# Designing a minibinder against a MerR family transcriptional regulator

The target is a MerR family transcriptional regulator from Lachnospiraceae, possibly a single domain of it.

Target sequence: MDELYTIGEVSEITGLSKDTLRFYDKIGLLTPGYINPDNHYRYYTFEQFWIIDIIICYRKFNIPLDSIKKILQSKENASVVDVLKEYQKVALSFRDYFQKVVDDISWYERQHQKIKQAGGYAGDSDDEIFR

Starting binder, the first baseline: MVKYLKKIYEKNLKKFSEELKEFLNKRFDLLFAIEDAIENNKDLSDEFVEILEDILEMLMKTVEFIVVKQLKISFKEAEELIEKYKEED

Predicted starting complex, target first:
């Protein structure tokens, strides 16, 4: 019992609700390693904390649950390094997205300056574009 | 932070099964690797360092919970031991 953890203990450690942990069991993401035959209580083993660590990391990085499931299904020894590699891919995607946002804002500013220069004497404001 | 939790563990190794020690030793290696990345981060943004610090704290909590359960002590008692060891540095 000292090396087994209840659903309540795992909930406290992870910050995941018991309902979330039951859902993870239902979908096969994190299944209790031991179920007491007398009272049917769910227990997790200390070995399962490697999976728990991976889930915590993915949730921290807001990686989709389906991506976590694919990694855990495809790798027998998934590790925090695998989480960091996935985070790197996500970060590169955000970099590309925000570069596009920067470029779009620069384009908008250039159009605003063109309108302001064309209007010259109107005491232009940021609202000029919406008139 | 990691080293003081490990010190508590190392002073009490007799209370851990061989299987649990093998597991925890790998865990501490991971925690130190994250801590080292935080400390030696000449190219990491402040935002990413904050994310790594949050992850480190969360993973330390999982290890601390295992340690306090095996030692049959409270989180408060473990934190007091950590503070004691920090003051000795």
């Amino acid at each position: 019992m000292d090396e087994l953890y209840t659903i309540g203990e795992v909930s406290e450690i992870t910050g995941l609700s018991k309902d979330t942990l039951r859902f993870y069991d239902k979908i096969g993401l994190l299944t209790p390693g031991y179920i007491n035959p007398d009272n049917h209580y769910r227990y997790y083993t200390f070995e399962q904390f490697w999976i728990i660590d991976i889930i915590i990391c993915y949730r921290k990085f807001n990686i989709p649950l389906d991506s976590i499931k694919k990694i855990l299904q495809s790798k027998e020894n998934a590790s925090v390094v695998d989480v960091l590699k996935e985070y790197q891919k996500v970060a590169l995607s955000f970099r590309d997205y925000f570069q596009k946002v920067v470029d779009d804002i620069s384009w908008y500013e250039r159009q605003h300056q063109k309108i302001k220069q064309a209007g010259g004497y109107a005491g232009d404001s940021d609202d000029e574009i919406f008139r | 932070m990691v080293k003081y939790l490990k010190k508590i563990y190392e002073k009490n190794l007799k209370k851990f099964s061989e299987e649990l020690k093998e597991f925890l030793n790998k865990r501490f290696d991971l925690l130190f690797a994250i801590e080292d990345a935080i400390e030696n981060n000449k190219d990491l943004s402040d935002e990413f360092v904050e994310i790594l610090e949050d992850i480190l704290e969360m993973l330390m909590k999982t290890v601390e919970f295992i340690v306090v359960k095996q030692l049959k002590i409270s989180f408060k008692e473990a934190e007091e031991l950590i503070e004691k060891y920090k003051e000795e540095d």

Every structure here is a computer model, and every verdict on binding is read from such models, not from a laboratory measurement.

Variant 1. L44W/T62R. The predicted affinity of this variant, set against the baseline, comes out far behind. In the baseline, L44 sits in the loop before binder helix 3 and has no steady contact with the target, while T62, on helix 3, packs against the target's I13 and F49. With both mutations, the model no longer settles on a reliable placement, so the new contacts can't be read. One possible reason is charge: the binder's R27 already pairs with the target's D53, and a second arginine nearby may be poorly accommodated. The baseline is unchanged.

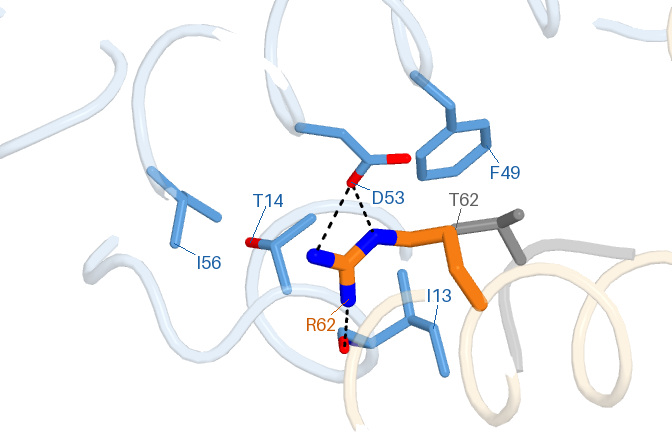
T62R on the binder, with the old side chain in gray, the new one in orange and the target's I13, T14, F49, D53 and I56 in blue. Here and below, any dashes link polar atoms that lie close in one sampled model; some don't hold up in repeat predictions, and the text doesn't count them.

Variant 2. L20F/F48Q/T62R. Introduced together into this binder, these mutations are predicted to be a large setback for binding. L20 (helix 2) packs on the target's E3 and F46, F48 (helix 3) on its Y87, and T62 on its I13 and F49. Again the modelled complex is too uncertain to show what replaces them. F48Q probably hurts, since it puts a polar amide where an aromatic ring had been packing, but three mutations came together and none can be blamed alone. The baseline stays.

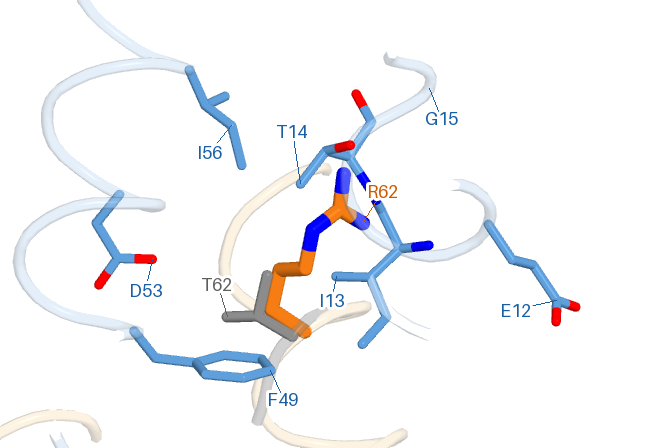
T62R laid onto the earlier design's pose, near the target's I13, T14, F49 and D53.

Variant 3. L44W/I66F. Assuming the binder acquires this pair, the complex with the target is predicted to be much less stable. I66, on helix 3, packs on the target's Y5 and F49; L44 still has no steady partner. No trustworthy arrangement emerges for either new side chain. The old contacts don't explain the result: a larger aromatic residue beside Y5 and F49 looks reasonable on paper. The baseline is kept.

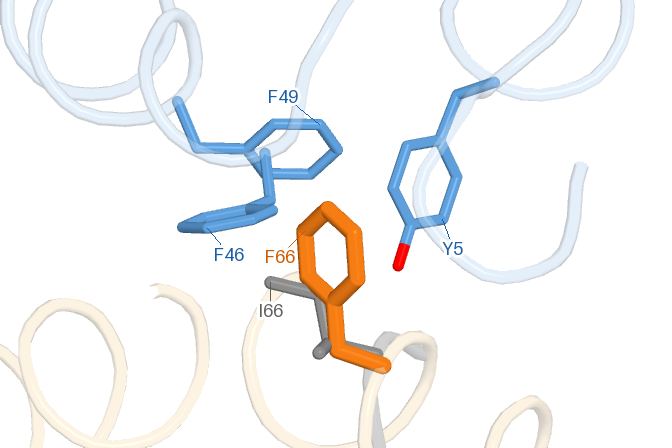
I66F laid onto the earlier design's pose, with the target's Y5, F46 and F49.

Variant 4. E19K/I66F. In this model, the pair appears to leave the binder worse at binding the target. E19, on helix 2, only grazes the target's F46, whereas I66 packs on Y5 and F49. The predicted pose is too unsure to say where K19 or F66 ends up. E19K reverses a charge at a position with little contact to lose, so the contacts leave this result unexplained as well. The baseline does not move.

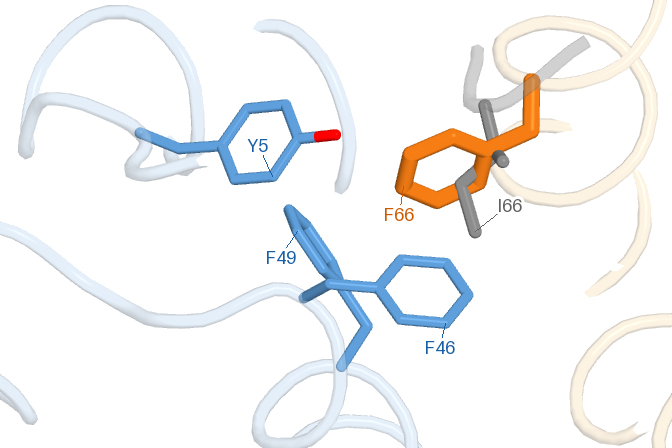
I66F beside the target's Y5, F46 and F49.

Variant 5. F23M/K69F. With these mutations, the binder is predicted to hold the target much more loosely. F23 (helix 2) packs on the target's F46 and E47. K69, near the end of helix 3, does several jobs: it packs on the target's D2 and Y5, its side chain hydrogen-bonds to the backbone of L4, and it forms a salt bridge with E9. The variant's own interface can't be read with any confidence. A likely contributor is K69F, because phenylalanine has no charge with which to answer E9. The baseline remains as it was.

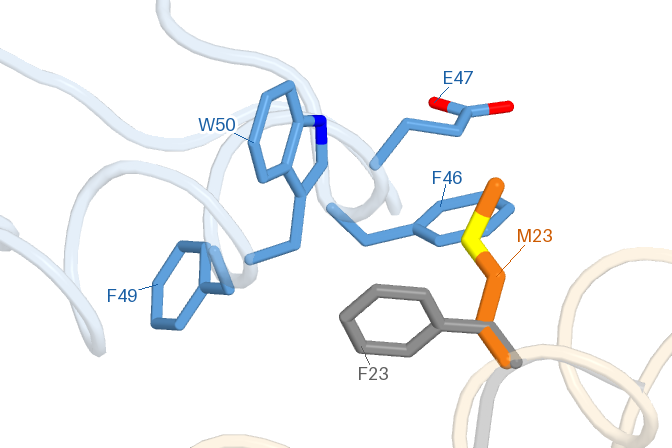
F23M laid onto the earlier design's pose, with the target's F46, E47, F49 and W50.

Variant 6. R27Y/I66F/A78L. This triple mutation, compared with the baseline, is predicted to enhance affinity for the target by a wide margin. On helix 2, R27 had packed on the target's W50 and paired with D53. Y27 gives up that salt bridge, but its side chain hydrogen-bonds to the backbone of F49 and W50 and to D53, while packing on W50 and D53. F66 keeps Y5 and F49 and adds F46. L78, on helix 4, touches the target no more than A78 did. Elsewhere, the binder's K26 gains W50, and K69 gains a salt bridge with E3 and a hydrogen bond to Y5; S17 and D54 lose their polar links to E3 and K60, and L20 loses E3. Tyrosine probably suits this spot because it combines an aromatic ring with a hydroxyl, although the gain belongs to the three mutations jointly. All three carry forward into the new baseline.

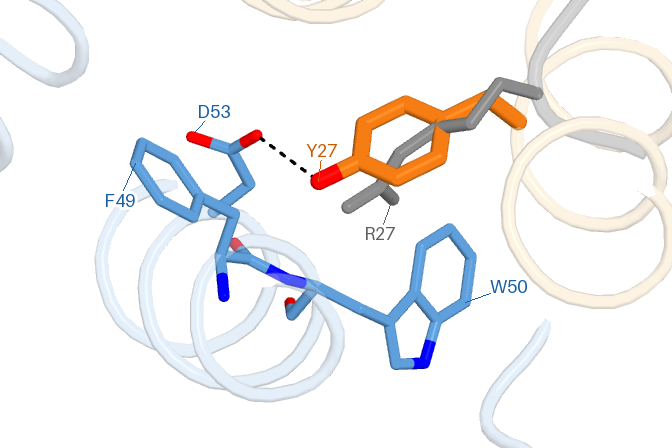
R27Y with the target's F49, W50 and D53.

Variant 7. D54Y/T62N. Its predicted affinity, set against the new baseline, comes out far behind. D54, on helix 3, now has only slight contact with the target's K60. T62 packs on F49 and hydrogen-bonds to D53. The variant yields no dependable pose. Removing a negative charge close to K60 may cost something, but the two mutations can't be separated. The baseline holds.

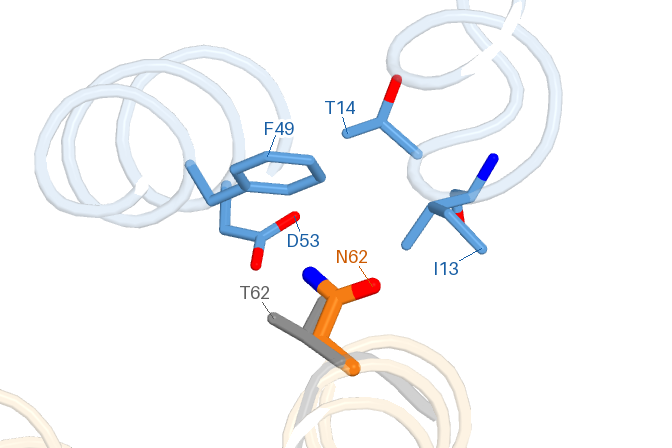
T62N laid onto the earlier design's pose, with the target's I13, T14, F49 and D53.

Variant 8. K26P/T62V. Introduced into this binder, the pair is predicted to be a large setback for binding. K26 (helix 2) packs on the target's W50, and P26 hardly reaches it. V62 still packs on F49 but loses the hydrogen bond to D53. The whole binder also shifts: F23 loses F49, L30 loses W50, and F48 loses F61. Proline is a poor fit within a helix, which may explain a disturbance spread so widely. Neither mutation is adopted.

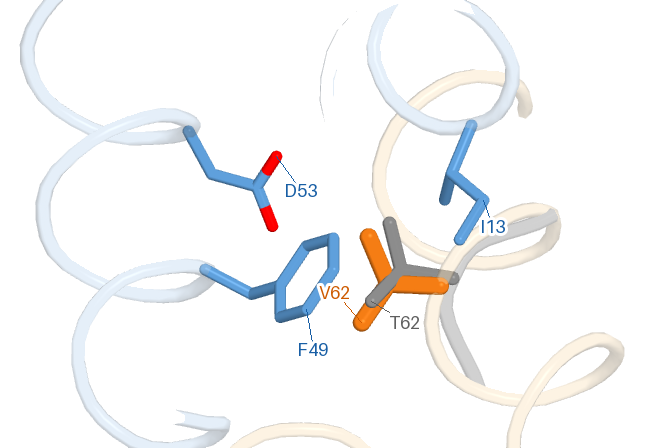
T62V with the target's I13, F49 and D53.

Variant 9. F48V/L59R. Assuming the binder acquires these two mutations, the complex is predicted to be much less stable. Both positions are on helix 3: F48 packs on the target's F61 and L84, and L59 on D53. The model gives no clear view of V48 or R59 at the interface. Valine is smaller than phenylalanine and has no ring, so it probably fills the space beside F61 and L84 less well. How much L59R adds is unknown. The baseline stands.

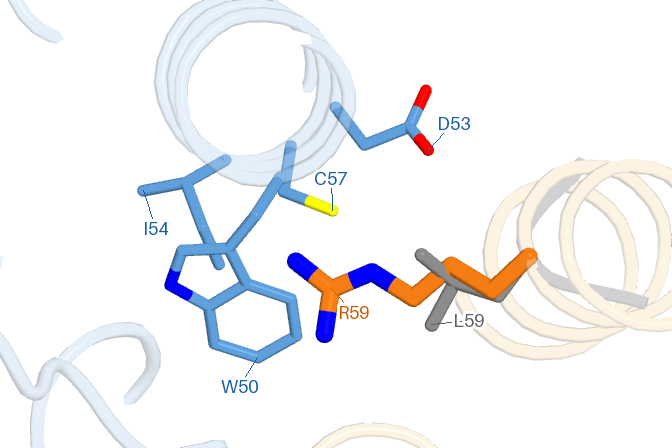
L59R laid onto the earlier design's pose, with the target's W50, D53, I54 and C57.

Variant 10. L20F/A33E. In this model, the pair appears to leave the binder better at binding the target. F20 packs on the target's F46, just as L20 did. A33, further along helix 2, had no steady contact; E33 hydrogen-bonds to S79 and packs on V81. The binder's L44 and F48 both gain K85, while T62 loses F49 and K69 loses its salt bridge with E3. The new contacts suggest that a longer, polar side chain at 33 is useful beside S79, though L20F came with it. Both mutations join the baseline.

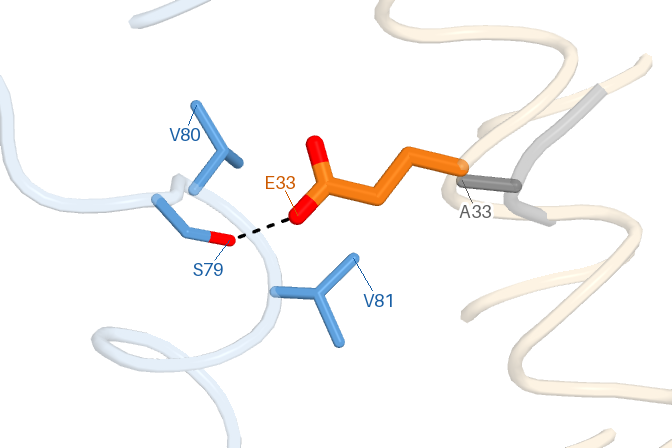
A33E with the target's S79, V80 and V81.

Variant 11. F23Y/M58A. With these mutations, the binder is predicted to hold the target much more loosely. Y23 keeps the target's F46, E47 and W50 but loses F49. M58, on helix 3, had packed on D53 and I56, and A58 reaches nothing steadily. There are gains, with L59 touching C57 and K69 pairing again with E3, but F48 loses K85, and the binder's E19 now lies near the target's E47, a like charge. The short alanine side chain probably leaves a gap where methionine had packed. The baseline is retained.

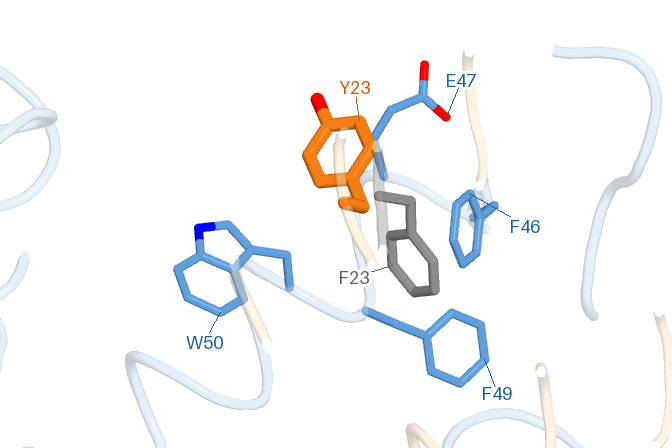
F23Y with the target's F46, E47, F49 and W50.

Variant 12. Y27L/L30F. This pair, compared with the baseline, is predicted to reduce affinity for the target sharply. Y27 hydrogen-bonds to the backbone of the target's F49 and W50 and to D53, and packs on W50 and D53. L30, one helical turn further on, packs on W50 and V80. The replacements can't be placed reliably. Leucine has no hydroxyl, so Y27L must give up the tyrosine's hydrogen bonds, a probable part of the loss. The baseline is unaltered.

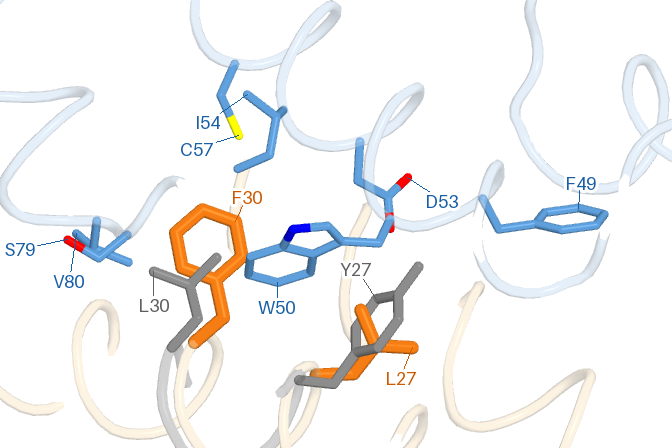
Y27L and L30F, with nearby target residues including F49, W50, D53 and V80.

Variant 13. L44W/T62R. The predicted affinity of this variant, set against the current baseline, comes out ahead. This is the pair from variant 1, now on a different background. W44 packs on the target's F61, V81, L84, K85 and Q88, where L44 had reached only K85. R62 packs on I13, T14 and D53, hydrogen-bonds through its side chain to the backbone of I13, and forms a salt bridge with D53. Nearby, the binder's D43 pairs with K85 and the backbone of S45 hydrogen-bonds to Q88; F48 gains A91 but loses L84 and K85. Since Y27 has replaced R27, R62 may now have less competition for D53's negative charge. Both mutations enter the baseline, with credit shared between them.

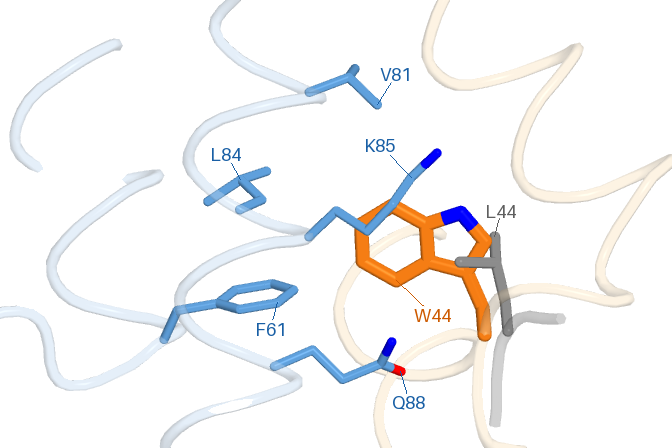
L44W with the target's F61, V81, L84, K85 and Q88.

Variant 14. F20L/F23I. Introduced into this binder, the pair is predicted to be a roughly neutral change for binding. L20 still packs on the target's F46. I23 keeps only E47, losing F46, F49 and W50, and F66 loses Y5, while E19 gains F46. The lost contacts would suggest a penalty, so they don't explain the even result. The baseline keeps both phenylalanines.

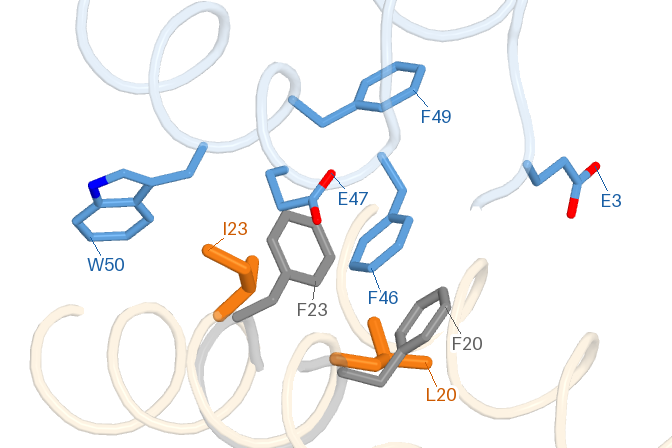
F20L and F23I, with the target's E3, F46, E47, F49 and W50.

Variant 15. L30D/F48Y/F65Y. Assuming the binder acquires all three, the complex is predicted to be less stable. D30 still packs on the target's W50 and V80, adds V81, and hydrogen-bonds to the backbone of V80 and V81. Y48 keeps F61 and gains Y87 but loses Q88, A91 and L92. Y65, on helix 3, keeps I13 and loses Y5. E33 loses its hydrogen bond to S79, and D43 its salt bridge with K85. One plausible cost is placing a charged aspartate in L30's largely nonpolar surroundings, despite the new hydrogen bonds. The baseline is kept.

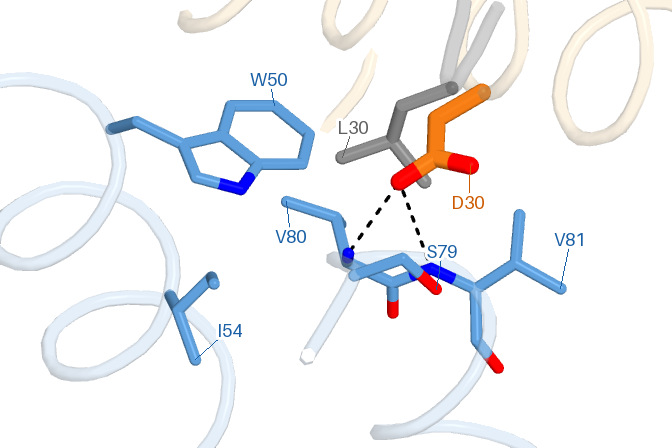
L30D with the target's W50, I54, S79, V80 and V81.

Variant 16. F23L/K26R. In this model, the pair appears to leave the binder about as good at binding the target as before. L23 keeps F46, E47 and W50 but loses F49, and R26 packs on W50 as K26 did. E19 gains F46, while F66 and K69 lose their contacts with Y5. K26R preserves the positive charge, which may be why it is tolerated. The baseline doesn't change.

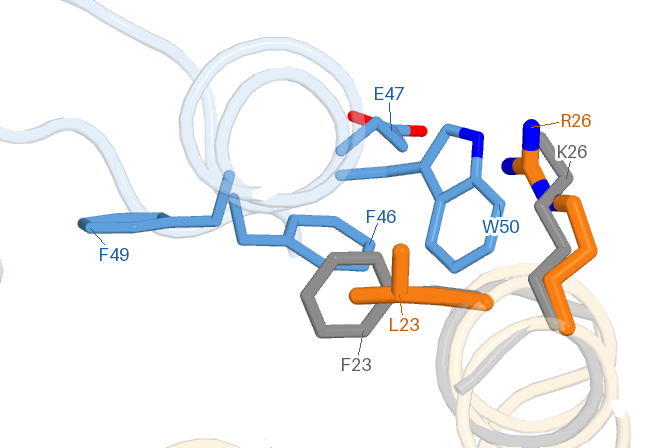
F23L and K26R, with the target's F46, E47, F49 and W50.

Variant 17. F23Y/Y27F/L30M. With these mutations, the binder is predicted to hold the target much more loosely. Y23 loses F49, and M30 keeps L30's contacts with W50 and V80. F27 still packs on W50 and D53, but every hydrogen bond made by Y27 is gone. E33 also loses V81, and D43 its salt bridge with K85. The missing hydroxyl at 27 is a likely cause, in line with variant 12, though not an isolated one. The baseline stays in place.

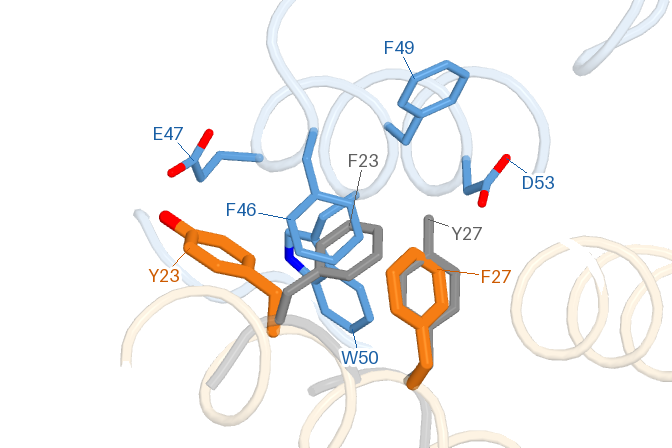
F23Y and Y27F, with the target's F46, E47, F49, W50 and D53.

Variant 18. F23L/R62Q. This pair, compared with the baseline, is predicted to reduce affinity for the target greatly. R62 had packed on I13, T14 and D53, bonded to the backbone of I13 and paired with D53. The variant's pose is too uncertain to interpret. F23L was part of an even result in variant 16, so suspicion falls on R62Q: glutamine is neutral and can't form the salt bridge with D53. Neither mutation is carried forward.

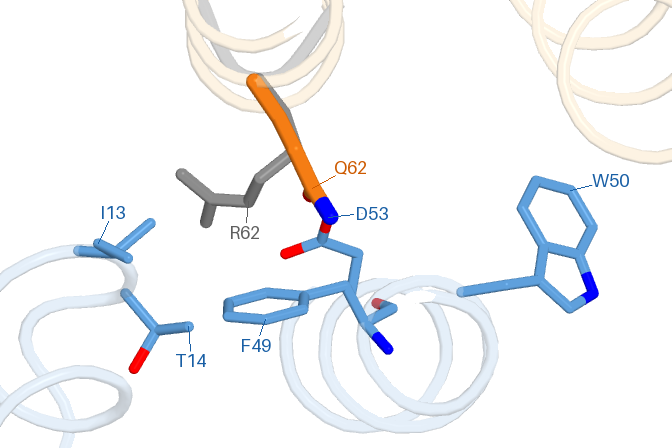
R62Q laid onto the earlier design's pose, with the target's I13, T14, F49, W50 and D53.

Variant 19. F20L/F23L. The predicted affinity of this variant, set against the baseline, comes out about even. L20 keeps the target's F46, and L23 keeps F46, E47 and W50 while losing F49. The binder's own E47 loses its salt bridge with the target's R95, and F66 loses Y5. Leucine is still a sizeable nonpolar residue, which may be enough at both positions. The baseline remains the design from variant 13.

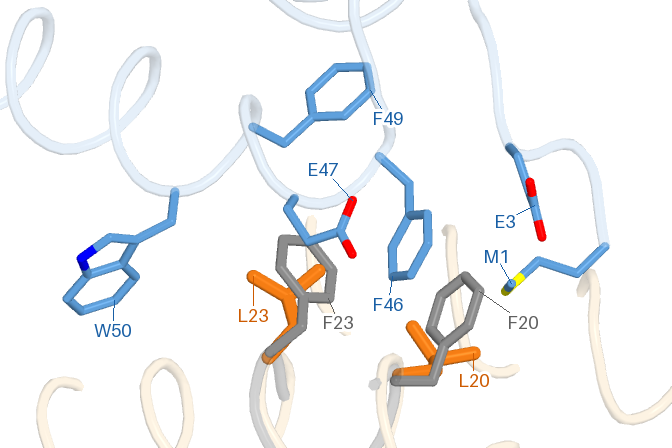
F20L and F23L, with nearby target residues including F46, E47, F49 and W50.

The best design overall is therefore variant 13, which carries L20F, R27Y, A33E, L44W, T62R, I66F and A78L. It is predicted to bind far better than the starting binder.

Final binder sequence: MVKYLKKIYEKNLKKFSEEFKEFLNKYFDLLFEIEDAIENNKDWSDEFVEILEDILEMLMKRVEFFVVKQLKISFKELEELIEKYKEED

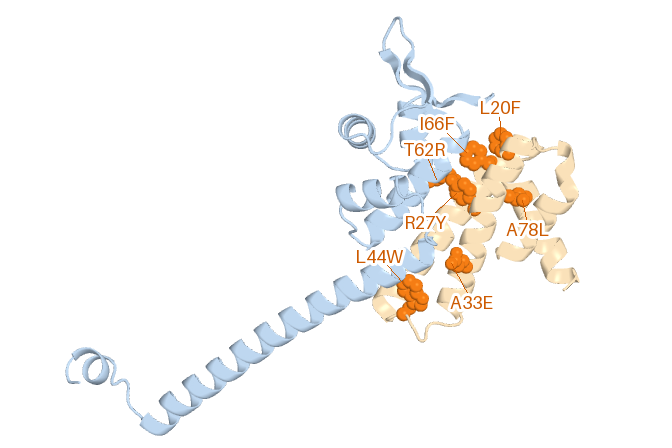
The whole final complex, with the target in pale blue, the binder in pale orange and the side chains that differ from the start as orange spheres.

What does this target want from a binder? The predictions favor a tyrosine at binder position 27, facing the target's F49, W50 and D53. It needs both its ring and its hydroxyl: leucine and phenylalanine there each belonged to much weaker variants. Position 62 favors arginine, which reaches I13, T14 and D53, but only on the later background; the same mutation sat in two poor variants while R27 was present. Avoid crowding positive charges around D53, and be wary of a neutral residue at 62 once the arginine is in place.

The loop favors a large aromatic residue at 44, over F61, V81, L84, K85 and Q88, though tryptophan too paid off only on the later background. At 33, a glutamate that can reach S79 looks useful. Position 48 favors phenylalanine against F61 and its neighbors, since glutamine, valine and tyrosine all appeared in weaker variants. Leucine at 30 and methionine at 58 also look worth keeping, as does lysine at 69, close to Y5. Each of these readings is tentative, because other mutations were always present.

Positions 20 and 23 are more forgiving. They need nonpolar side chains near F46, and leucine serves about as well as phenylalanine at either one; tyrosine at 23 appeared only in much weaker variants. Position 26 accepts lysine or arginine against W50, but proline there is best avoided. Phenylalanine at 66 belongs to the best design, yet it failed with other partners on the starting binder. That is the broadest lesson here: the predictions favor judging a mutation together with its neighbors, and testing it again when they change.